# Mutational analysis of a minibinder against a phage N-6-adenine-methyltransferase

Target, phage N-6-adenine-methyltransferase (possibly a single domain): MNTRFEKSVRSSDEWYTPKEVLKALGRFDLDPCAPIRPLWPTAEVMYDRNMDGLSLKWEGRVWLNPPYSRPLIEQFVRKLAEHGNGIALLFNRCDSKMFQDVIFEKATGMKFLRHRIRFYRPDGTRGDSPGCGSILIAFGVENAEVLKNCSIEGKYVQLN

Starting 63-residue minibinder: MEKIKKIKPAKSLLDWLNLYKDYPEDNEDVKFLREYAETGEFTDEQYEQYKKIRKKGYDKFFE

Predicted structure:
């Protein structure tokens, strides 16, 4: 049996995090890889998904839903870890080098979501359920506390 | 020397403001954003004004 989370997410497509997920996590100052034409704001400052987000200065509380393509996904996650203040939304690929070498070493905590997220397509219609579950990953104590207490169902795991 | 901060206004901010249909087309904030979407440059004072407008638009997401 071959479970391939890549089948449910394509790196070239824009997929929109549901409003209720974003609202439950509070205000974000920056999304460094926001869609070019967002259906709703993911943060106060939104950089599009091009290389500009990695080359620009990150300030404040960061929301990260990175592109699922190498090396970009790893670069964004490493920059968030170095920044130290934000929440990332990733699929549950905990055996990857990114999880083993960066997330488990640097993240404050994570929340394994009970329900799979149905992302929205660029036309505003709701997509299908993805092939795997999602994890919210907190960098910084305040963001970890948000994961513990927010209305999004899941199991919180303390890391650092 | 004053440094002009260069930020591409996300097209989404203008699209997002259109989602708040209570704003008239001659609204000063809408006019401000449309002008700077064409030029892409801010003085320090204009950048502070842009930040205020952006915050108002984002605040409406939580209302």
């Amino acid at each position: 049996m071959n479970t391939r989370f890549e089948k449910s997410v394509r790196s070239s497509d824009e997929w929109y995090t549901p409003k209720e997920v974003l609202k439950a996590l509070g205000r974000f100052d920056l999304d460094p890889c926001a869609p070019i034409r967002p259906l709703w704001p993911t943060a106060e400052v939104m950089y599009d998904r091009n290389m500009d987000g990695l080359s620009l200065k990150w300030e404040g509380r960061v929301w990260l839903n990175p592109p699922y393509s190498r090396p970009l996904i790893e670069q964004f996650v490493r920059k968030l870890a170095e920044h130290g203040n934000g929440i990332a939304l990733l699929f549950n690929r905990c055996d990857s080098k990114m999880f083993q070498d960066v997330i488990f070493e640097k993240a404050t905590g994570m929340k394994f979501l009970r329900h799979r997220i149905r992302f929205y397509r660029p036309d505003g219609t709701r997509g299908d359920s993805p092939g795997c579950g999602s994890i919210l990953i907190a960098f910084g104590v305040e963001n970890a506390e948000v994961l513990k207490n927010c209305s999004i169902e899941g199991k919180y795991v303390q890391l650092n | 020397m004053e440094k002009i901060k260069k930020i591409k206004p996300a097209k989404s901010l203008l699209d997002w403001l259109n989602l708040y249909k209570d704003y008239p087309e001659d609204n000063e904030d809408v006019k401000f954003l449309r002008e700077y979407a064409e030029t892409g440059e801010f003085t320090d004072e204009q950048y502070e004004q842009y930040k205020k407008i952006r915050k108002k638009g984002y605040d409406k997401f939580f209302e």

All structures and binding effects described here were computed, and none was measured experimentally.

## 1. p.Lys8Ile

Binder Lys8, in helix 1, had no stable target contact. The mutant outperformed the starting design in silico and became the incumbent. Ile8 had none either, but neighboring Pro9 now met target Met51, suggesting an indirect benefit.

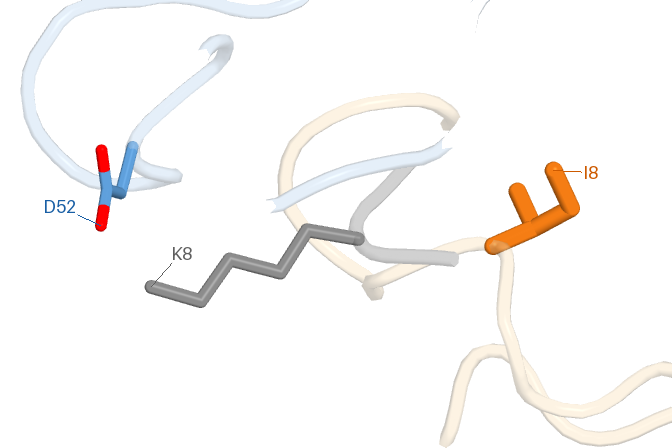
Mutation p.Lys8Ile near target Asp52, with the old side chain gray, the new one orange and the target blue. Here and below, any dashes link polar atoms that lie close in one sampled model; the discussion ignores those that don't recur across predictions.

## 2. p.Lys11Met/p.Tyr58Phe/p.Phe62Leu

Binder Lys11 contacted target Ile36 and formed a salt bridge with Asp48. In helix 3, Tyr58 lay against target Arg27, Pro41, Ala43 and Glu44 and hydrogen-bonded to the Phe28 backbone, while Phe62 covered target Lys23, Gly26 and Arg27. Predicted binding was much weaker. In a shifted pose, Met11 reached target Pro38, Pro41 and Met46, and Leu62 retained only Arg27. Losing the polar bonds of Lys11 and Tyr58 may have contributed.

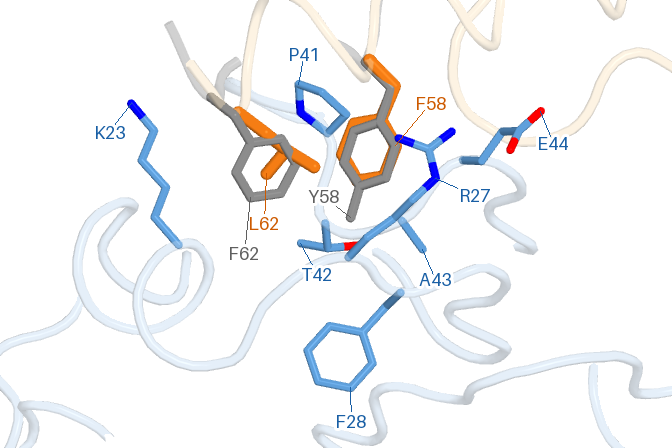
Mutations p.Tyr58Phe/p.Phe62Leu with target Lys23, Arg27, Phe28, Pro41 and Glu44.

## 3. p.Asp59Thr/p.Phe62Asp

Binder Asp59 paired with target Arg27, which the Phe62 ring also touched. The predicted effect was strongly negative. No reliable binding mode emerged, perhaps because a salt bridge and aromatic packing were removed together.

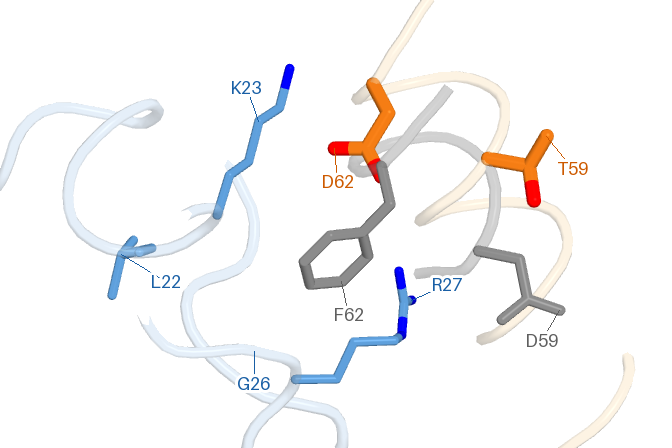
Mutations p.Asp59Thr/p.Phe62Asp with target Leu22, Lys23, Gly26 and Arg27.

## 4. p.Ser12Asp/p.Asp15Glu/p.Phe61Asn

Binder Ser12 grazed target Met46 and Met51, and Asp15 rested on target Pro38 near Asp48. Phe61, in helix 3, contacted target Lys19, Leu22, Lys23, Trp40 and Pro41. The mutant was far inferior by the score and could not be placed confidently. Polar asparagine plausibly suited that greasy patch poorly, although the other mutations could share responsibility.

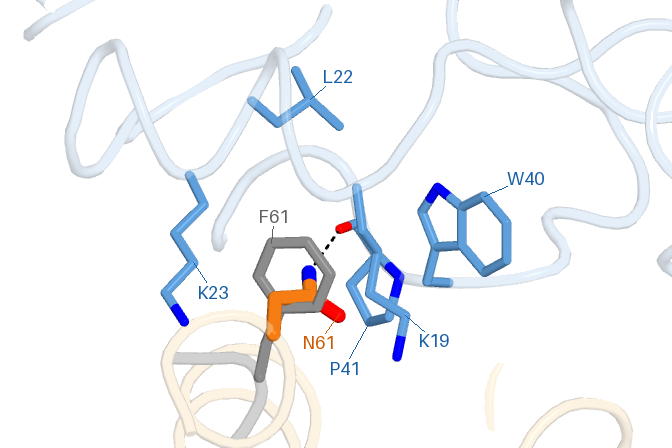
Mutation p.Phe61Asn with target Lys19, Leu22, Lys23, Trp40 and Pro41.

## 5. p.Tyr58Glu/p.Glu63Asp

Binder Tyr58 spanned target Arg27 and the Pro41–Glu44 loop, whereas terminal Glu63 only brushed target Lys23. The pair was computed to be unfavorable. The binder shifted, Asp63 remained marginal, and Glu58 formed a salt bridge with target Arg27, apparently an incomplete substitute for the ring and its hydrogen bond.

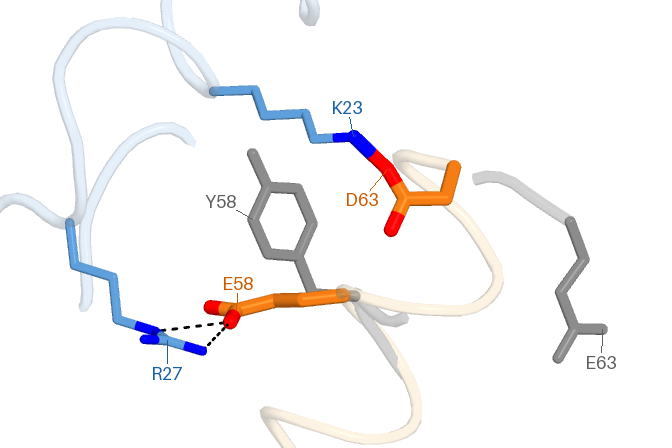
Mutations p.Tyr58Glu/p.Glu63Asp with target Lys23 and Arg27, the old binder superposed on the new pose.

## 6. p.Asp59Glu/p.Phe62Trp

Binder Asp59 and Phe62 both engaged target Arg27, with Phe62 extending over Lys23 and Gly26. This mutant underperformed in silico. Glu59 kept the salt bridge, but Trp62 moved onto target Leu22 and Lys23, and binder Phe61 lost Leu22. The larger ring may have crowded its neighbor.

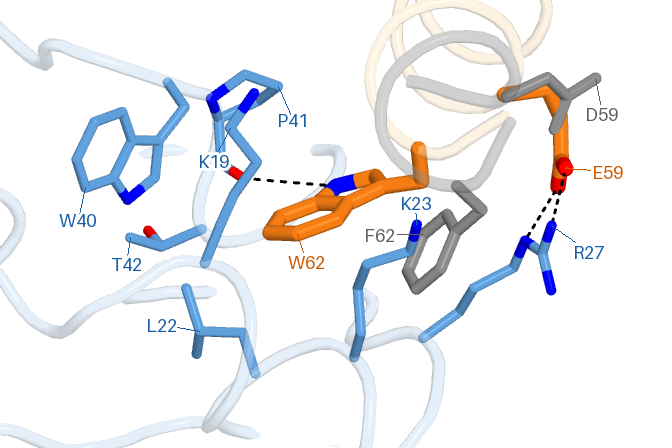
Mutations p.Asp59Glu/p.Phe62Trp with target Leu22, Lys23, Arg27 and Trp40.

## 7. p.Ile4Lys/p.Ile7His/p.Lys11His

In helix 1, binder Ile4 and Ile7 made no lasting contact, while Lys11 engaged target Ile36 and Asp48. Predicted binding was stronger, and the mutant replaced the incumbent. His11 settled against target Asn50 and Met51, binder Leu19 gained target Pro38, and Lys4 and His7 stayed free. The new packing may have outweighed the lost salt bridge, but no mutation was tested alone.

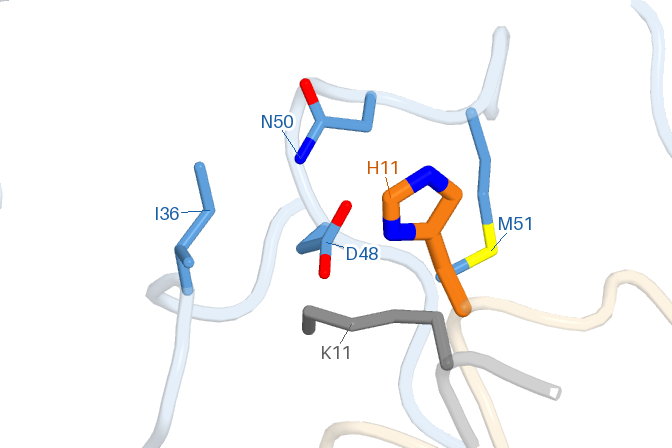
Mutation p.Lys11His with target Ile36, Asp48, Asn50 and Met51.

## 8. p.Asp15Glu/p.Asn18Ser/p.Phe62Asp

Binder Asp15 hydrogen-bonded to the target backbone at Arg37, and Asn18 at both Arg37 and Pro38; Phe62 covered target Lys23, Gly26 and Arg27. The combination was computed to be highly unfavorable. Glu15 only skimmed the loop and Ser18 let go, suggesting that these bonds depended on side-chain length. Asp62 gained a salt bridge with target Arg27 but lost the other two contacts.

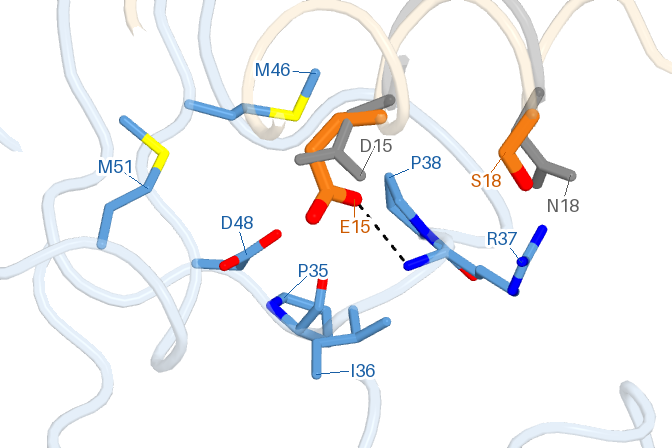
Mutations p.Asp15Glu/p.Asn18Ser with target Ile36, Arg37, Pro38 and Asp48.

## 9. p.Tyr58Phe

This mutation removed only the hydroxyl of binder Tyr58, the residue bonded to the target Phe28 backbone. The predicted effect was negative. Phe58 preserved the packing against target Arg27, Pro41, Ala43 and Glu44, so the missing hydrogen bond was the likely cause.

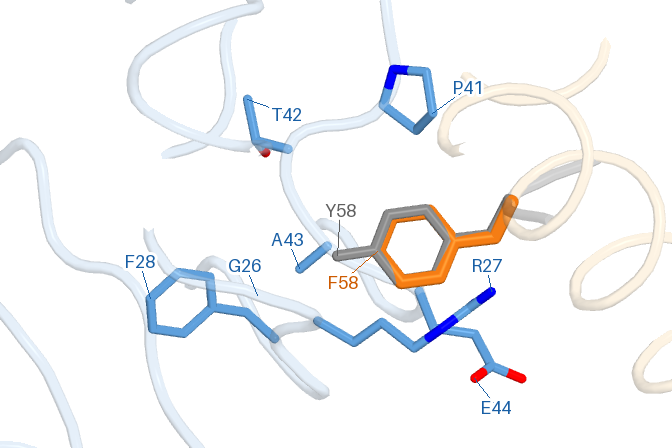
Mutation p.Tyr58Phe with target Arg27, Phe28, Pro41, Ala43 and Glu44.

## 10. p.His11Arg/p.Lys55Asp

Binder His11 lay on target Asn50 and Met51, and Lys55, in helix 3, grazed target Glu44. The mutant underperformed badly in silico. Arg11 kept only Met51, and Asp55 paired with target Arg27. The pose shifted, probably at a cost, since binder Asn18 and Tyr58 lost their bonds to the target backbone at Pro38 and Phe28.

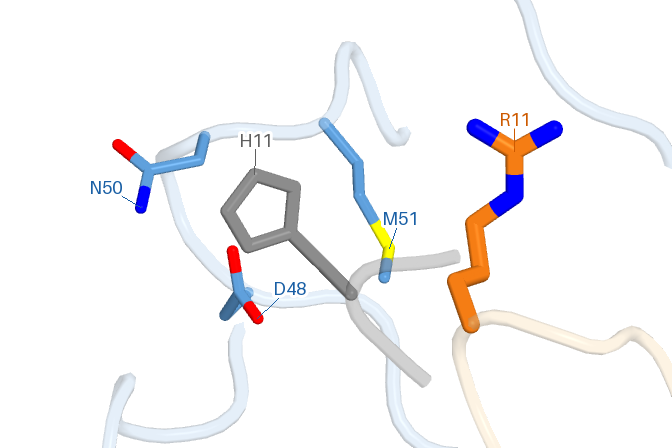
Mutation p.His11Arg with target Asp48, Asn50 and Met51.

## 11. p.Ser12Leu/p.Tyr58Val

Binder Ser12 lightly touched target Met46 and Met51, while Tyr58 bridged target Arg27, Phe28 and the Pro41–Glu44 loop. Predicted binding fell sharply. Leu12 leaned on target Met51 and His11 bonded to target Asp48, but Val58 reached only Glu44, presumably being too short to span the site.

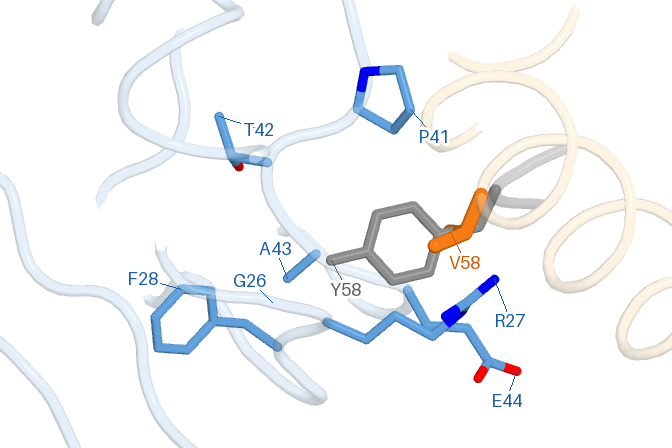
Mutation p.Tyr58Val with target Arg27, Phe28, Pro41 and Glu44.

## 12. p.Asp15Phe/p.Trp16Tyr/p.Tyr58Leu

Binder Asp15, Trp16 and Tyr58 bonded to the target backbone at Arg37, Glu44 and Phe28, respectively; Trp16 also lay against target Pro41 and Met46. By the score, this mutant was greatly inferior. It yielded no dependable pose, possibly because three anchors changed at once.

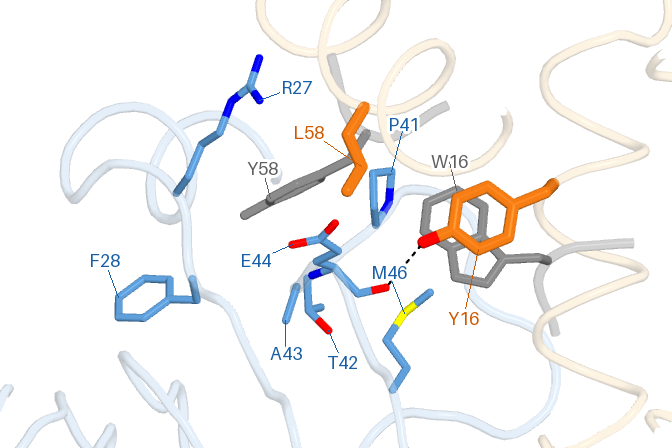
Mutations p.Trp16Tyr/p.Tyr58Leu with target Phe28, Pro41, Glu44 and Met46.

## 13. p.Asp15Glu/p.Arg54Gln/p.Glu63Lys

Binder Asp15 held the target Arg37 backbone, Arg54 in helix 3 formed a salt bridge with target Glu44, and Glu63 brushed target Lys23. The mutations were computed to be unfavorable. Glu15 traded the backbone bond for a salt bridge with Arg37, Gln54 made only glancing contacts, and Lys63 had no steady partner. The new contacts apparently did not repay these losses.

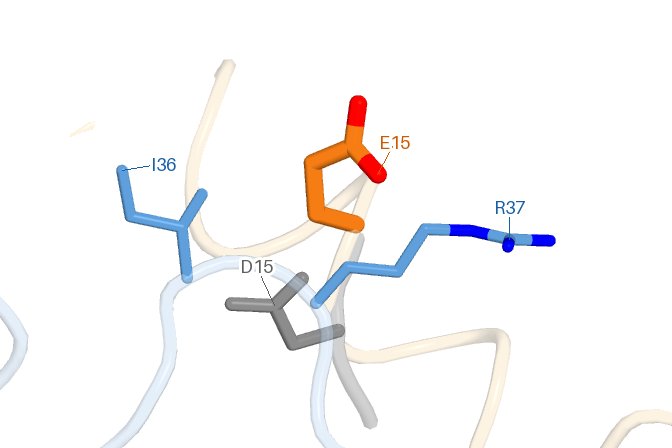
Mutation p.Asp15Glu with target Ile36 and Arg37, the old binder superposed on the new pose.

## 14. p.Arg54Lys/p.Lys55Arg/p.Tyr58Asn

Binder Arg54, Lys55 and Tyr58 all touched target Glu44, Lys55 only faintly. The predicted effect was severely negative, and no trustworthy complex was obtained. Because the first two mutations conserved charge, loss of the tyrosine was the likeliest explanation.

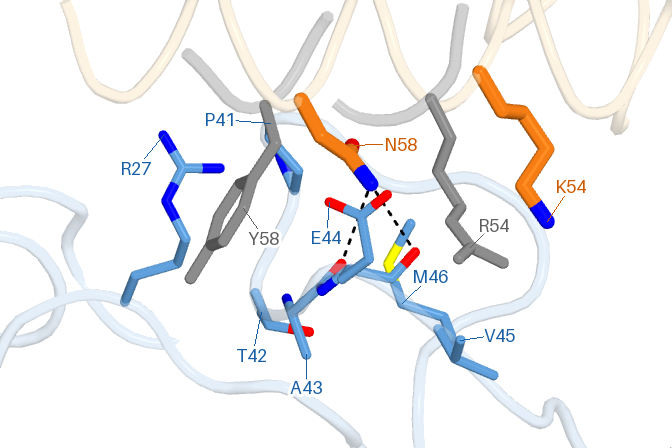
Mutations p.Arg54Lys/p.Tyr58Asn with target Arg27, Pro41, Ala43 and Glu44.

## 15. p.Lys55Glu/p.Phe61Tyr

Binder Lys55 sat at the edge of target Glu44, and Phe61 contacted target Lys19, Leu22, Lys23, Trp40 and Pro41. Predicted binding was far weaker. Tyr61 retained packing only with Trp40 and Pro41, its backbone bond moving from Lys23 to Lys19. Glu55 paired with target Arg27, while binder Asp59 lost that partner and Tyr58 lost its bond to target Phe28. As in mutant 10, an acid at position 55 may have pulled helix 3 out of place.

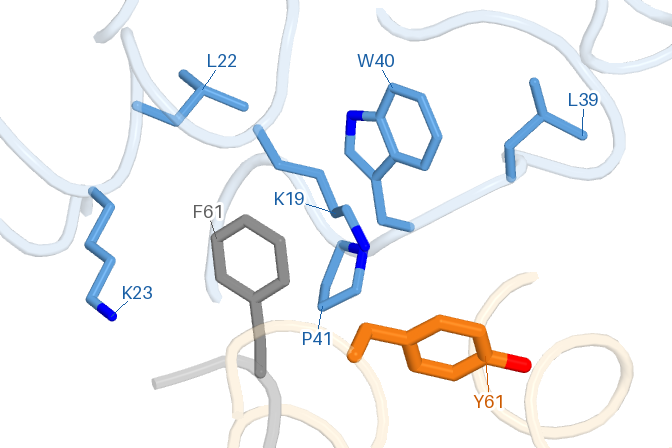
Mutation p.Phe61Tyr with target Lys19, Leu22, Lys23, Trp40 and Pro41.

## 16. p.Leu19Val/p.Lys21Arg

Binder Leu19, in helix 1, touched target Pro38, Trp40 and Pro41; Lys21, in the following loop, had no persistent contact. The mutant was superior by the score and became the incumbent. Val19 kept only Pro41, but Arg21 lay against target Leu39 and hydrogen-bonded to its backbone. Arginine's long reach and multiple donors plausibly supplied the gain, though the mutations were not separated.

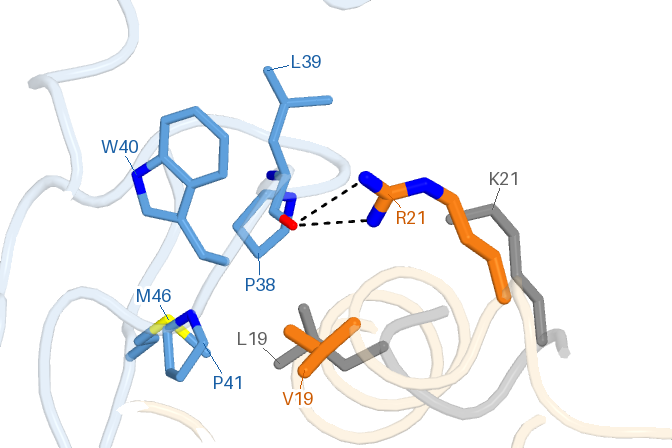
Mutations p.Leu19Val/p.Lys21Arg with target Pro38, Leu39, Trp40 and Pro41.

## 17. p.Glu2Ser/p.Pro9Leu/p.Phe61Leu

Binder Glu2 had no stable partner, Pro9 touched target Met51, and Phe61 occupied the patch around target Leu22 and Trp40. The predicted effect was positive, and all three mutations were carried forward. Ser2 and Leu9 made no steady contact, and Leu61 kept only target Lys19 and Lys23. However, binder Lys4 now bonded to target Ser55, His7 bonded to the Asn50 backbone, and Ile8 met Met51. Removing proline may have let helix 1 settle against the target.

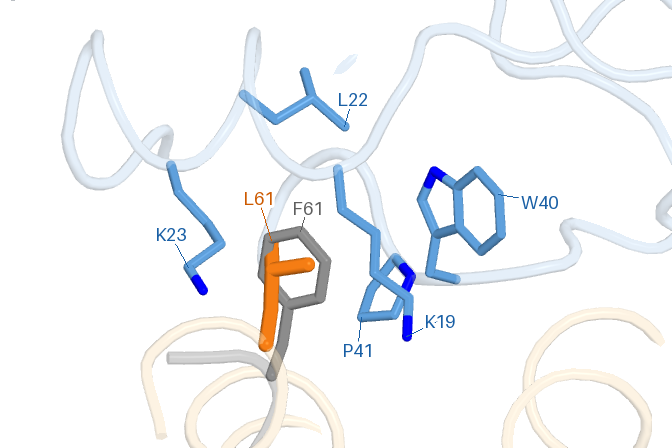
Mutation p.Phe61Leu with target Lys19, Leu22, Lys23, Trp40 and Pro41.

## 18. p.Lys5Glu/p.Arg34Lys

Neither binder Lys5, in helix 1, nor Arg34, in helix 2, made lasting contact with the target. Predicted binding was essentially unchanged, and the incumbent was retained. The replacements also stayed free, consistent with positions outside the interface.

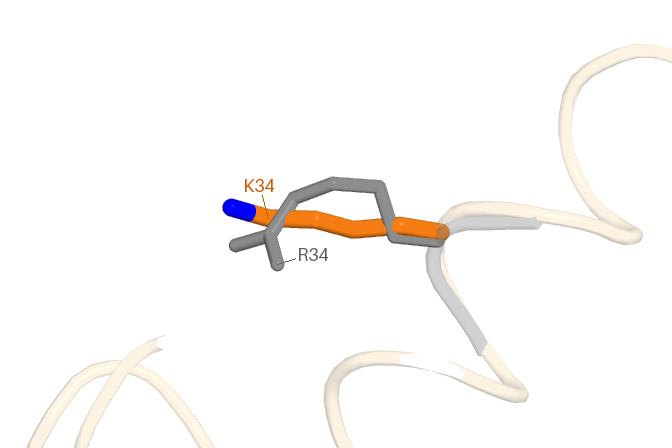
Mutation p.Arg34Lys, with no target residue near enough to be drawn.

## Final design and interface requirements

The best design was mutant 17, which also carried the mutations of mutants 1, 7 and 16. It far outperformed the starting design in silico, and its interface was predicted with confidence.

Final sequence: MSKKKKHILAHSLLDWLNVYRDYPEDNEDVKFLREYAETGEFTDEQYEQYKKIRKKGYDKLFE

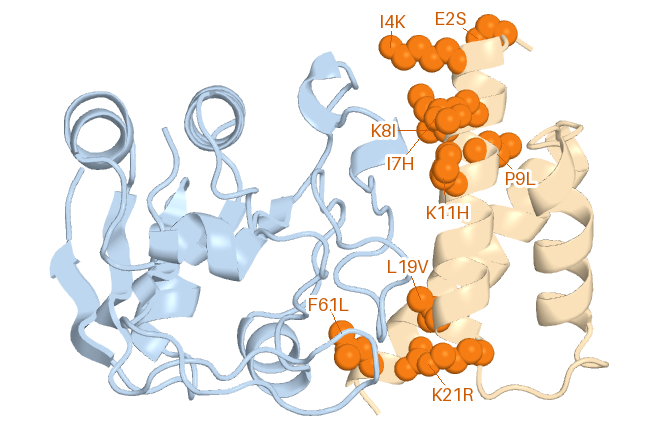
The final complex, with the target pale blue, the binder pale orange and side chains differing from the start as orange spheres.

In binder helix 3, the predictions favored tyrosine at 58, with its ring between target Arg27 and Pro41 and its hydroxyl available to the Phe28 backbone. They also favored an acid at 59 for target Arg27, phenylalanine at 62, and a nonpolar residue at 61, where leucine sufficed.

In and just after helix 1, the preferred designs gripped the target Arg37–Leu39 backbone with the polar side chains of Asp15, Asn18 and Arg21, while hydrophobic Trp16 and Val19 covered target Pro41. Binder Lys4, His7, Ile8 and His11 extended the interface with hydrogen bonds and packing around target Asn50, Met51, Ser55 and Leu56. Most of these preferences came from combined mutations and remained tentative.

The predictions argued against replacing binder Tyr58 or Phe62, lengthening Asp15, or placing an acid at 55 or a polar group at 61. Above all, they disfavored gaining a salt bridge to target Arg27 or Arg37 at the expense of packing or hydrogen bonds to the target backbone.